# Reading a minibinder's interface with a Hoeflea receiver domain

A phenylalanine on a loop marks this site on our target, a response regulator receiver domain protein from Hoeflea. Beside it runs a helix bearing both hydrophobic and positively charged side chains.

Target sequence: MLNLLLIDDDPNQHKILSCFLRKKYGADADFTSALDLDEALAHLAGQSFDVIFLDNRLPPYSDFTETIGGIVDISPDSDIYLISADRDKVSLNLCKSHGIVEMIDKFELREAVSEGLLG

Starting minibinder, 71 residues: MSKAARDELEELEAMMLQIANRFRYLKDRGLPIIVRQSDRETINEYIALLKKYGFPVPSMFDEAIRIMRNN

The predicted pose of the binder on its target:
């Protein structure tokens, strides 16, 4: 069972990811949604996740550097992936220094999952 | 409509959402929109499947369809 959390303020992105996870993993993946940081922290307080997808842009915050600290602090065993619409403007070294394992193109998420990003 | 057809429609809709989100992002930033052949295939297949089962195309996709047709 792969337990996943998506943190993204766009409800459509949750529909996209849940569909592709169901297609690839069926009942072997369990998907949880958070539309903002407060919801994410509430979920993280109540359960652990194998994978966290964090959108770089999460209002009211400007980018992941404002949101990542609280997430890492209560999810030490989770693999955290950054989802970004503009990969070229996000430093991979900065991501790694904050504990993010990889940066994923928001518009190629189906392809990434289909090609085995998560196994 | 069968479970298989419903599953196919759901998958195409998720792919449509991913395409529409990309087109919106590029348009909002004034960047060029390159319509890929895979985008055209997905959009056209989605429209055809909706028509086959008598569903209207959701209005949220009107802009993405217009962008495909104009490029």
């Amino acid at each position: 069972m792969l337990n996943l959390l998506l943190i993204d303020d766009d409800p459509n992105q949750h529909k996209i990811l849940s569909c592709f996870l169901r297609k690839k993993y069926g009942a072997d993946a369990d998907f949880t949604s958070a539309l903002d940081l407060d919801e994410a922290l509430a979920h993280l307080a109540g359960q652990s996740f194998d994978v966290i997808f964090l959108d770089n842009r999460l209002p009211p915050y400007s980018d992941f550097t404002e949101t990542i600290g609280g997430i890492v602090d209560i999810s030490p065993d989770s693999d955290i992936y950054l989802i970004s619409a503009d990969r070229d403007k996000v430093s991979l070294n900065l991501c790694k220094s904050h504990g993010i394992v990889e940066m994923i193109d928001k518009f190629e998420l189906r392809e990434a999952v289909s090609e085995g990003l998560l196994g | 409509m069968s479970k298989a057809a419903r599953d196919e429609l759901e998958e195409l809709e998720a792919m449509m959402l991913q395409i529409a989100n990309r087109f919106r992002y590029l348009k909002d930033r004034g960047l060029p929109i390159i319509v890929r052949q895979s985008d055209r295939e997905t959009i056209n297949e989605y429209i055809a499947l909706l028509k086959k089962y008598g569903f209207p195309v959701p209005s949220m996709f009107d802009e993405a369809i217009r962008i495909m047709r104009n490029n």

Every structure and every effect on binding here is a computed estimate, not a measurement. Each step compares a variant with the reference, the best design so far. Substitutions are always in the binder, on its first helix unless stated otherwise.

## 1. E13->K

E13 forms a salt bridge with target K15. Is E13->K predicted to favour binding or disfavour it?

Result: Disfavours it, strongly. No reliable bound arrangement emerges, probably because an attraction becomes a repulsion between lysines.

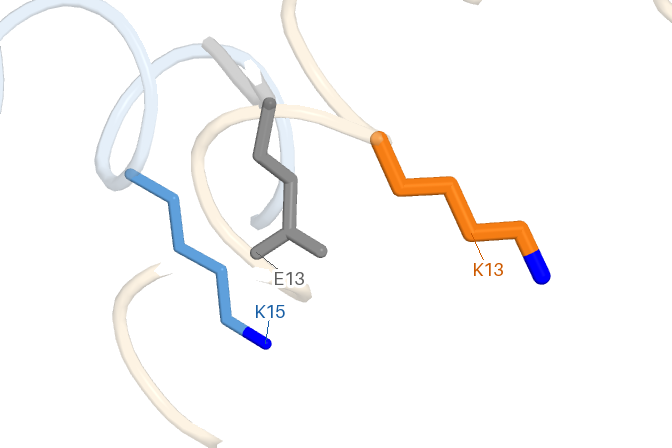
E13->K beside target K15, with the old side chain gray, the new one orange and the target's residues blue. Here and below, any dashes link polar atoms that lie close in one sampled model; some don't hold up in repeat predictions, and the text doesn't count them.

## 2. E10->I and E11->R

E10 pairs with target R22, while E11 lies against target K23 and pairs with its charge. Are these substitutions tolerated without loss of predicted affinity?

Result: No, much is lost, and the binder's placement becomes uncertain. Removing two acids opposite basic residues is a plausible cause, but we cannot apportion the blame.

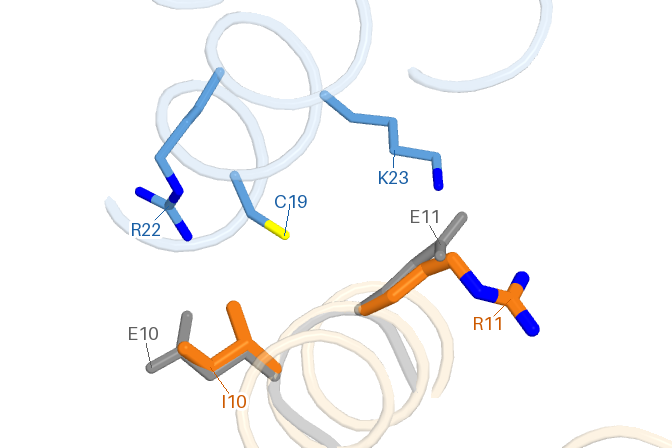
E10->I and E11->R, laid onto the reference's pose, with target C19, R22 and K23.

## 3. M60->Q

M60, on the third helix, only grazes target N12. Is modelled binding gained or reduced with M60->Q?

Result: Neither; it's about unchanged. Q60 makes no lasting contact, and binder L17 loses its packing against target N12. Position 60 seems peripheral, and methionine stays.

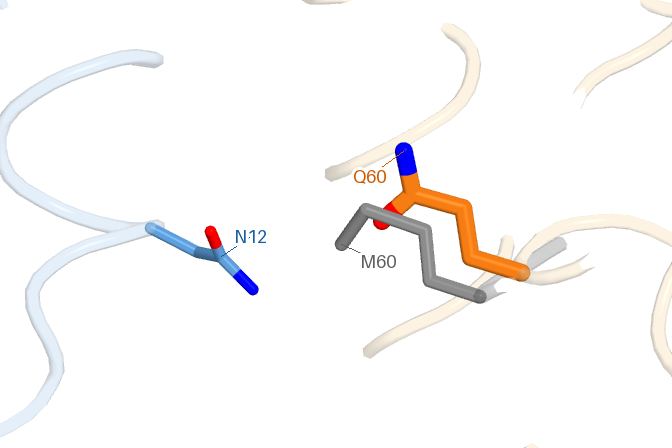
M60->Q with target N12.

## 4. Q18->E

Q18 rests on target F107 and hydrogen-bonds to the target's E111 and the backbone of F107 and R110. Does Q18->E favour predicted binding or disfavour it?

Result: Neither, it seems, so the reference stands. E18 packs and forms a salt bridge with target R110. That may offset the lost hydrogen bonds and two losses elsewhere: binder N21 with target F107, and binder R36 with target E108.

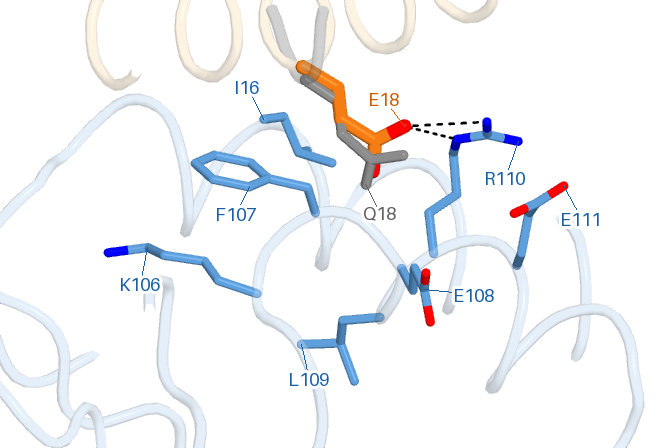
Q18->E with target I16 and the stretch from K106 to E111.

## 5. R22->V

The binder's R22 lies against target F107. Is R22->V tolerated without loss of computed affinity?

Result: No, it falls sharply, and no dependable pose is found. Valine is probably too short to cover the ring as arginine does, and it suits a helix less well.

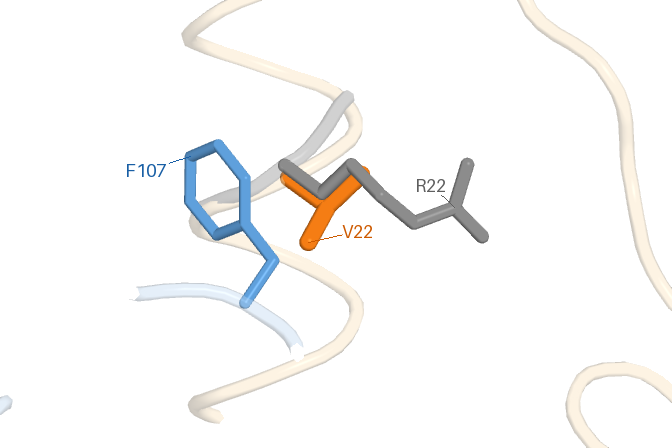
R22->V with target F107.

## 6. R66->E

R66, on the third helix, has no stable contact with the target. Is predicted binding gained or reduced with R66->E?

Result: Neither; it hardly moves. E66 also stays clear of the target, which likely explains the indifference. It is not kept.

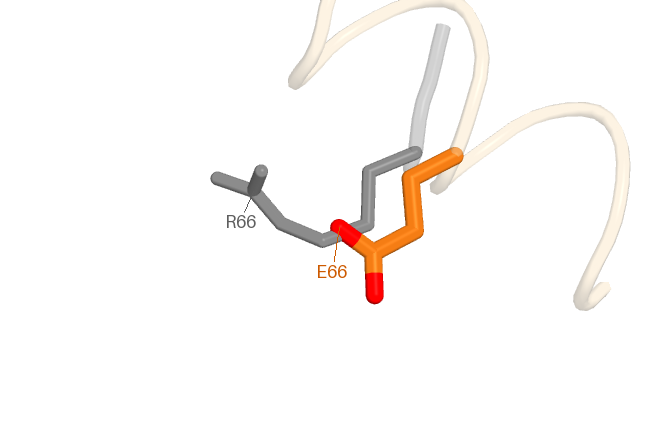
R66->E, with no target residue near enough to draw.

## 7. E13->D and I34->P

E13 pairs with target K15, while I34, in a loop, has no regular partner on the target. Is this combination expected to favour binding or disfavour it?

Result: Favours it, and both enter the reference. D13 keeps the salt bridge and P34 makes no lasting contact, so the contacts explain neither the gain nor which substitution supplies it.

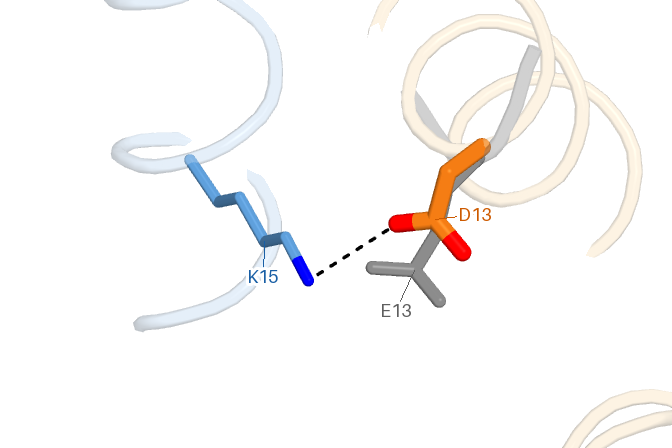
E13->D with target K15.

## 8. E10->K

In the new reference, E10 just brushes target C19. Is E10->K tolerated without loss of predicted affinity?

Result: No, affinity is lost. K10 brushes C19 too, so the cause may act at longer range, perhaps repulsion from the target's R22 and K23.

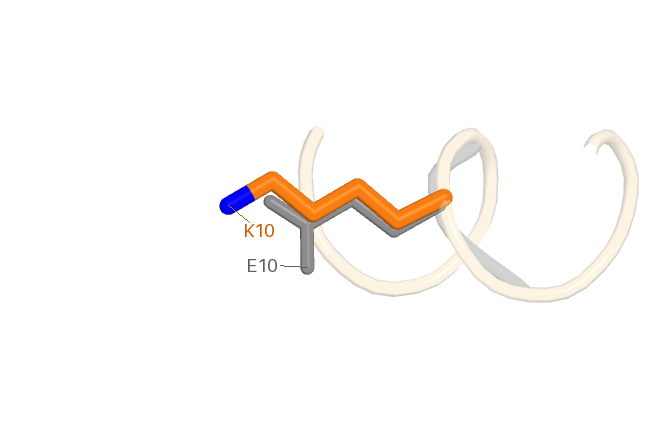
E10->K, with no target residue near enough to draw.

## 9. N21->Q

N21 sits against target F107. Is computed binding gained or reduced with N21->Q?

Result: Neither; it's much the same, and N21 stays. Q21 keeps that packing and adds hydrogen bonds to target D10 and Q13, which may merely repay the cost of taking polar groups out of water.

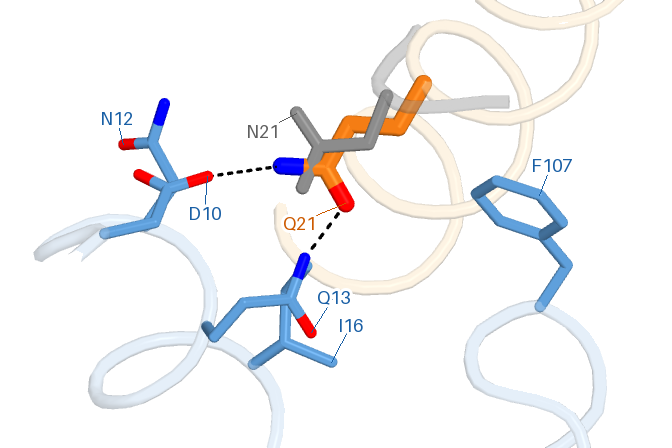
N21->Q with target D10, N12, Q13, I16 and F107.

## 10. Q18->I

Q18 still packs against target F107 and hydrogen-bonds to the target's F107, R110 and E111. Does Q18->I favour modelled binding or disfavour it?

Result: Favours it, and I18 joins the reference. It nestles against target I16, F20 and R110, although binder N21 loses its packing on target F107. Hydrophobic contact appears to be worth more here than the hydrogen bonds.

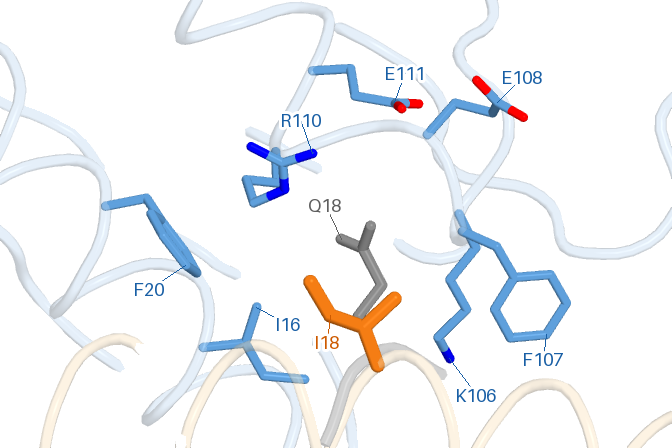
Q18->I with target residues including I16, F20, F107, R110 and E111.

## 11. N21->L

N21 now only skims target D10, N12, Q13, I16 and F107. Is N21->L tolerated without loss of affinity?

Result: Yes, and predicted affinity even improves, so L21 is carried forward. The same light contacts remain and offer no explanation. Leucine's greater preference for helices may contribute.

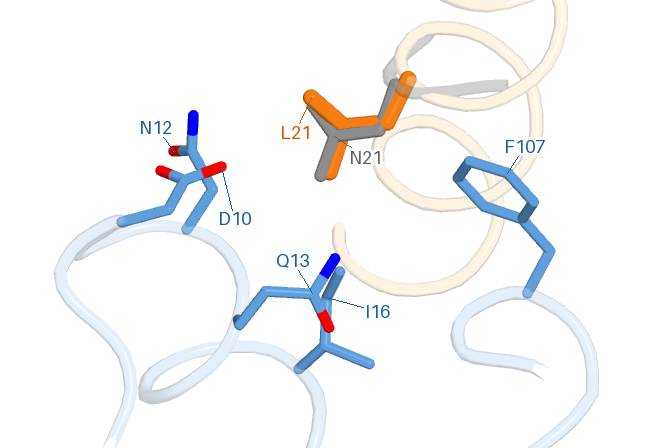
N21->L with target D10, N12, Q13, I16 and F107.

## 12. I18->L

In this reference, I18 meets target I16, F107 and R110. Is predicted binding gained or reduced with I18->L?

Result: Reduced. L18 touches target I16, F20 and F107 but gives up R110, and binder E11 loses its packing against target F20. Since these side chains are isomers, the position of the branch probably matters.

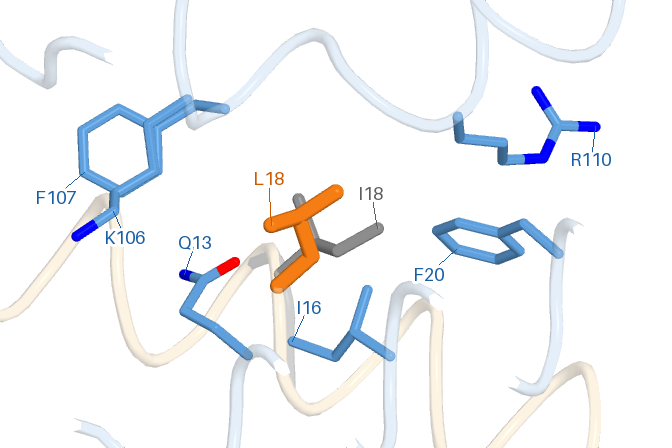
I18->L with target residues including I16, F20, F107 and R110.

## 13. M15->F and R22->W

M15 rests on target F20, and binder R22 on target F107. Are two aromatic replacements predicted to favour binding or disfavour it?

Result: Disfavour it, greatly. W22 still meets target F107, but F15 scarcely reaches target F20. Binder I18 shifts from target F107 to F20, binder E11 leaves F20, and binder Y25 gains a hydrogen bond to target D86. The added bulk may disturb the fit, though neither substitution is tested alone.

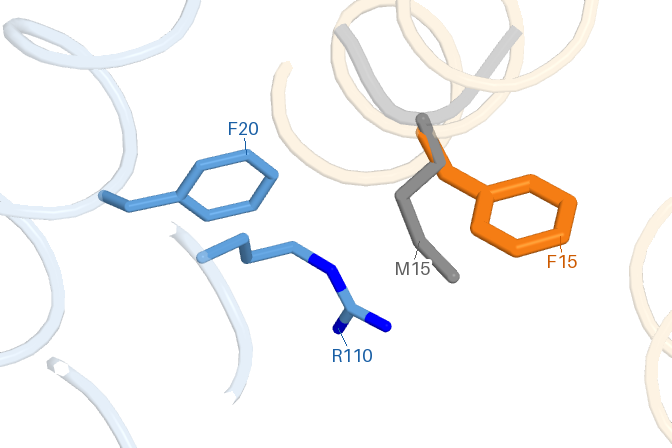
M15->F with target F20 and R110.

## 14. R22->F

Binder R22 still covers target F107. Is R22->F tolerated without loss of modelled affinity?

Result: Yes, with affinity about unchanged, and arginine stays. F22 takes over the contact, while binder I18 loses its own with F107. This suggests that reaching the ring matters more than charge.

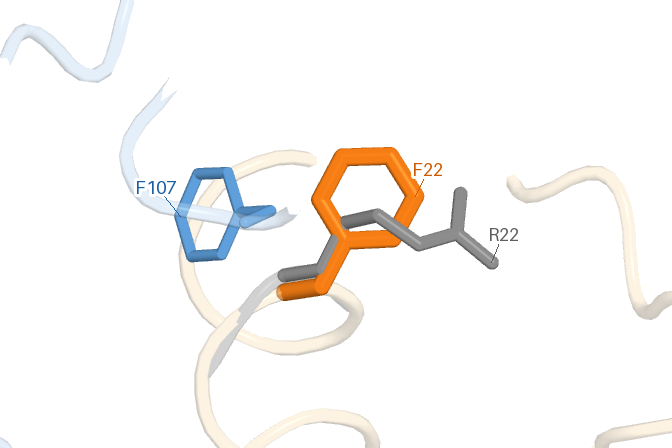
R22->F with target F107.

## 15. L17->F

L17 tucks among target N12, K15 and I16. Is computed binding gained or reduced with L17->F?

Result: Reduced by a wide margin, with no trustworthy pose. A rigid ring is probably too large for this space.

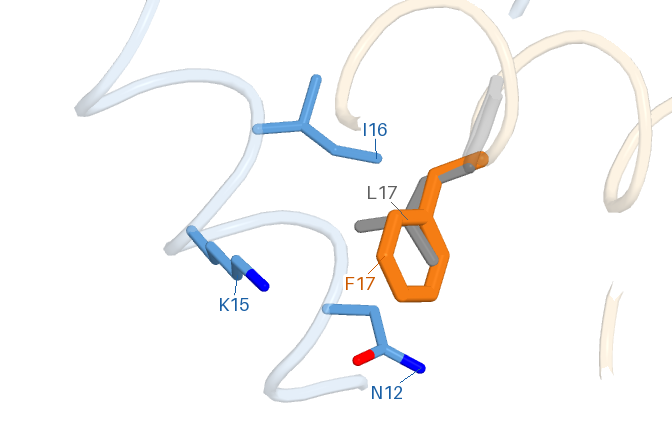
L17->F with target N12, K15 and I16.

## 16. Y25->I

Y25 spans target A85 and F107. Does Y25->I favour predicted binding or disfavour it?

Result: Disfavours it, heavily. I25 keeps F107 but loses A85. Binder L21 gains packing against target K106 and F107, while binder E11 loses target F20. Tyrosine's reach across both loop residues seems hard to replace.

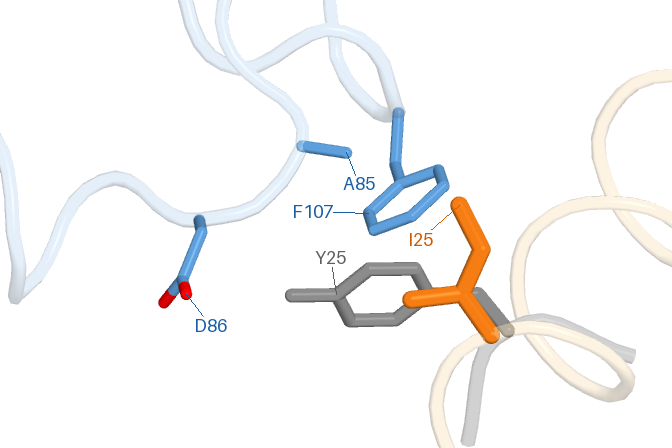
Y25->I with target A85, D86 and F107.

## 17. L17->E

L17 contacts target N12, I16 and the positively charged K15. Is L17->E tolerated without loss of expected affinity?

Result: No, the loss is large, and the binder cannot be placed with confidence. Burying a carboxylate likely costs more than the nearby lysine can repay.

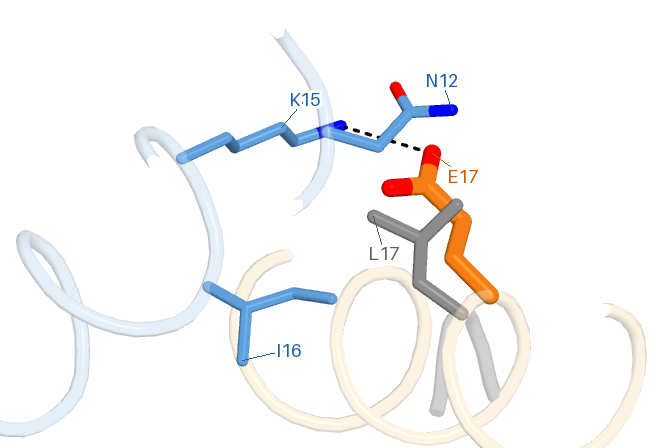
L17->E with target N12, K15 and I16.

## 18. L17->V and R29->W

L17 packs against target N12, K15 and I16, while R29 sits near the like charge of target R57. Is predicted binding gained or reduced with this pair?

Result: Reduced, steeply. V17 keeps N12 and I16 but loses K15, and W29 only grazes R57. Lost packing may outweigh any relief from repulsion, but the two effects cannot be separated.

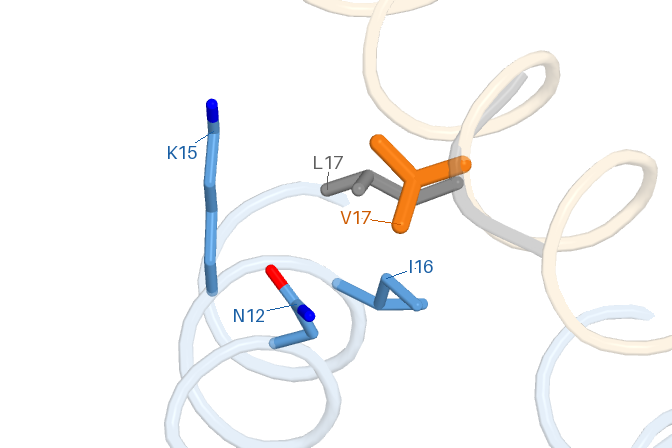
L17->V with target N12, K15 and I16.

## What this target wants from a binder

The best design is the reference from step 11, carrying E13->D, Q18->I, N21->L and I34->P. It is predicted to bind far better than the start, with a confidently modelled interface.

Final sequence: MSKAARDELEELDAMMLIIALRFRYLKDRGLPIPVRQSDRETINEYIALLKKYGFPVPSMFDEAIRIMRNN

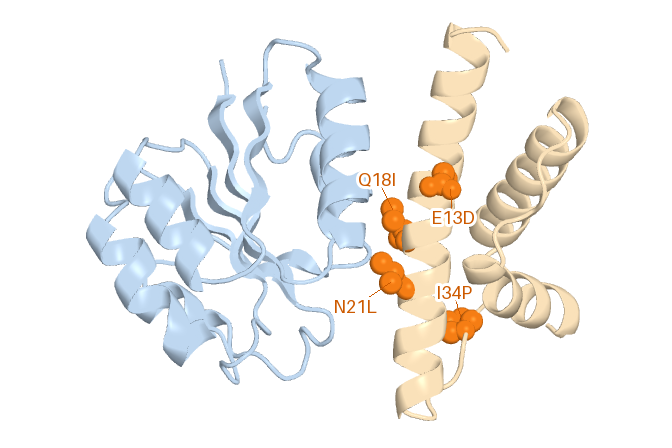
The final complex, with the target pale blue, the binder pale orange and the side chains that differ from the start as orange spheres.

The predictions favour one binder helix with a closely fitted hydrophobic face. Leucine at 17 sits among target N12, K15 and I16, and isoleucine at 18 joins target I16 to F107 and R110. Binder A14 and M15 cover target F20. Target F107 also takes a long or aromatic side chain at 22, arginine or phenylalanine, and a tyrosine at 25 that reaches target A85. Leucine is preferred at 21 despite its light contacts.

Along the edge, the predictions favour acids: at 13 for target K15, at 11 for target K23, and at 10 nearby. The gain with aspartate at 13 is seen only alongside proline at 34.

They argue against lysine at 10 or 13, phenylalanine or glutamate at 17, leucine at 18, and short branched side chains at 22 or 25. Extra hydrogen bonds alone bring no evident predicted gain; matching shape and charge appears to count for more.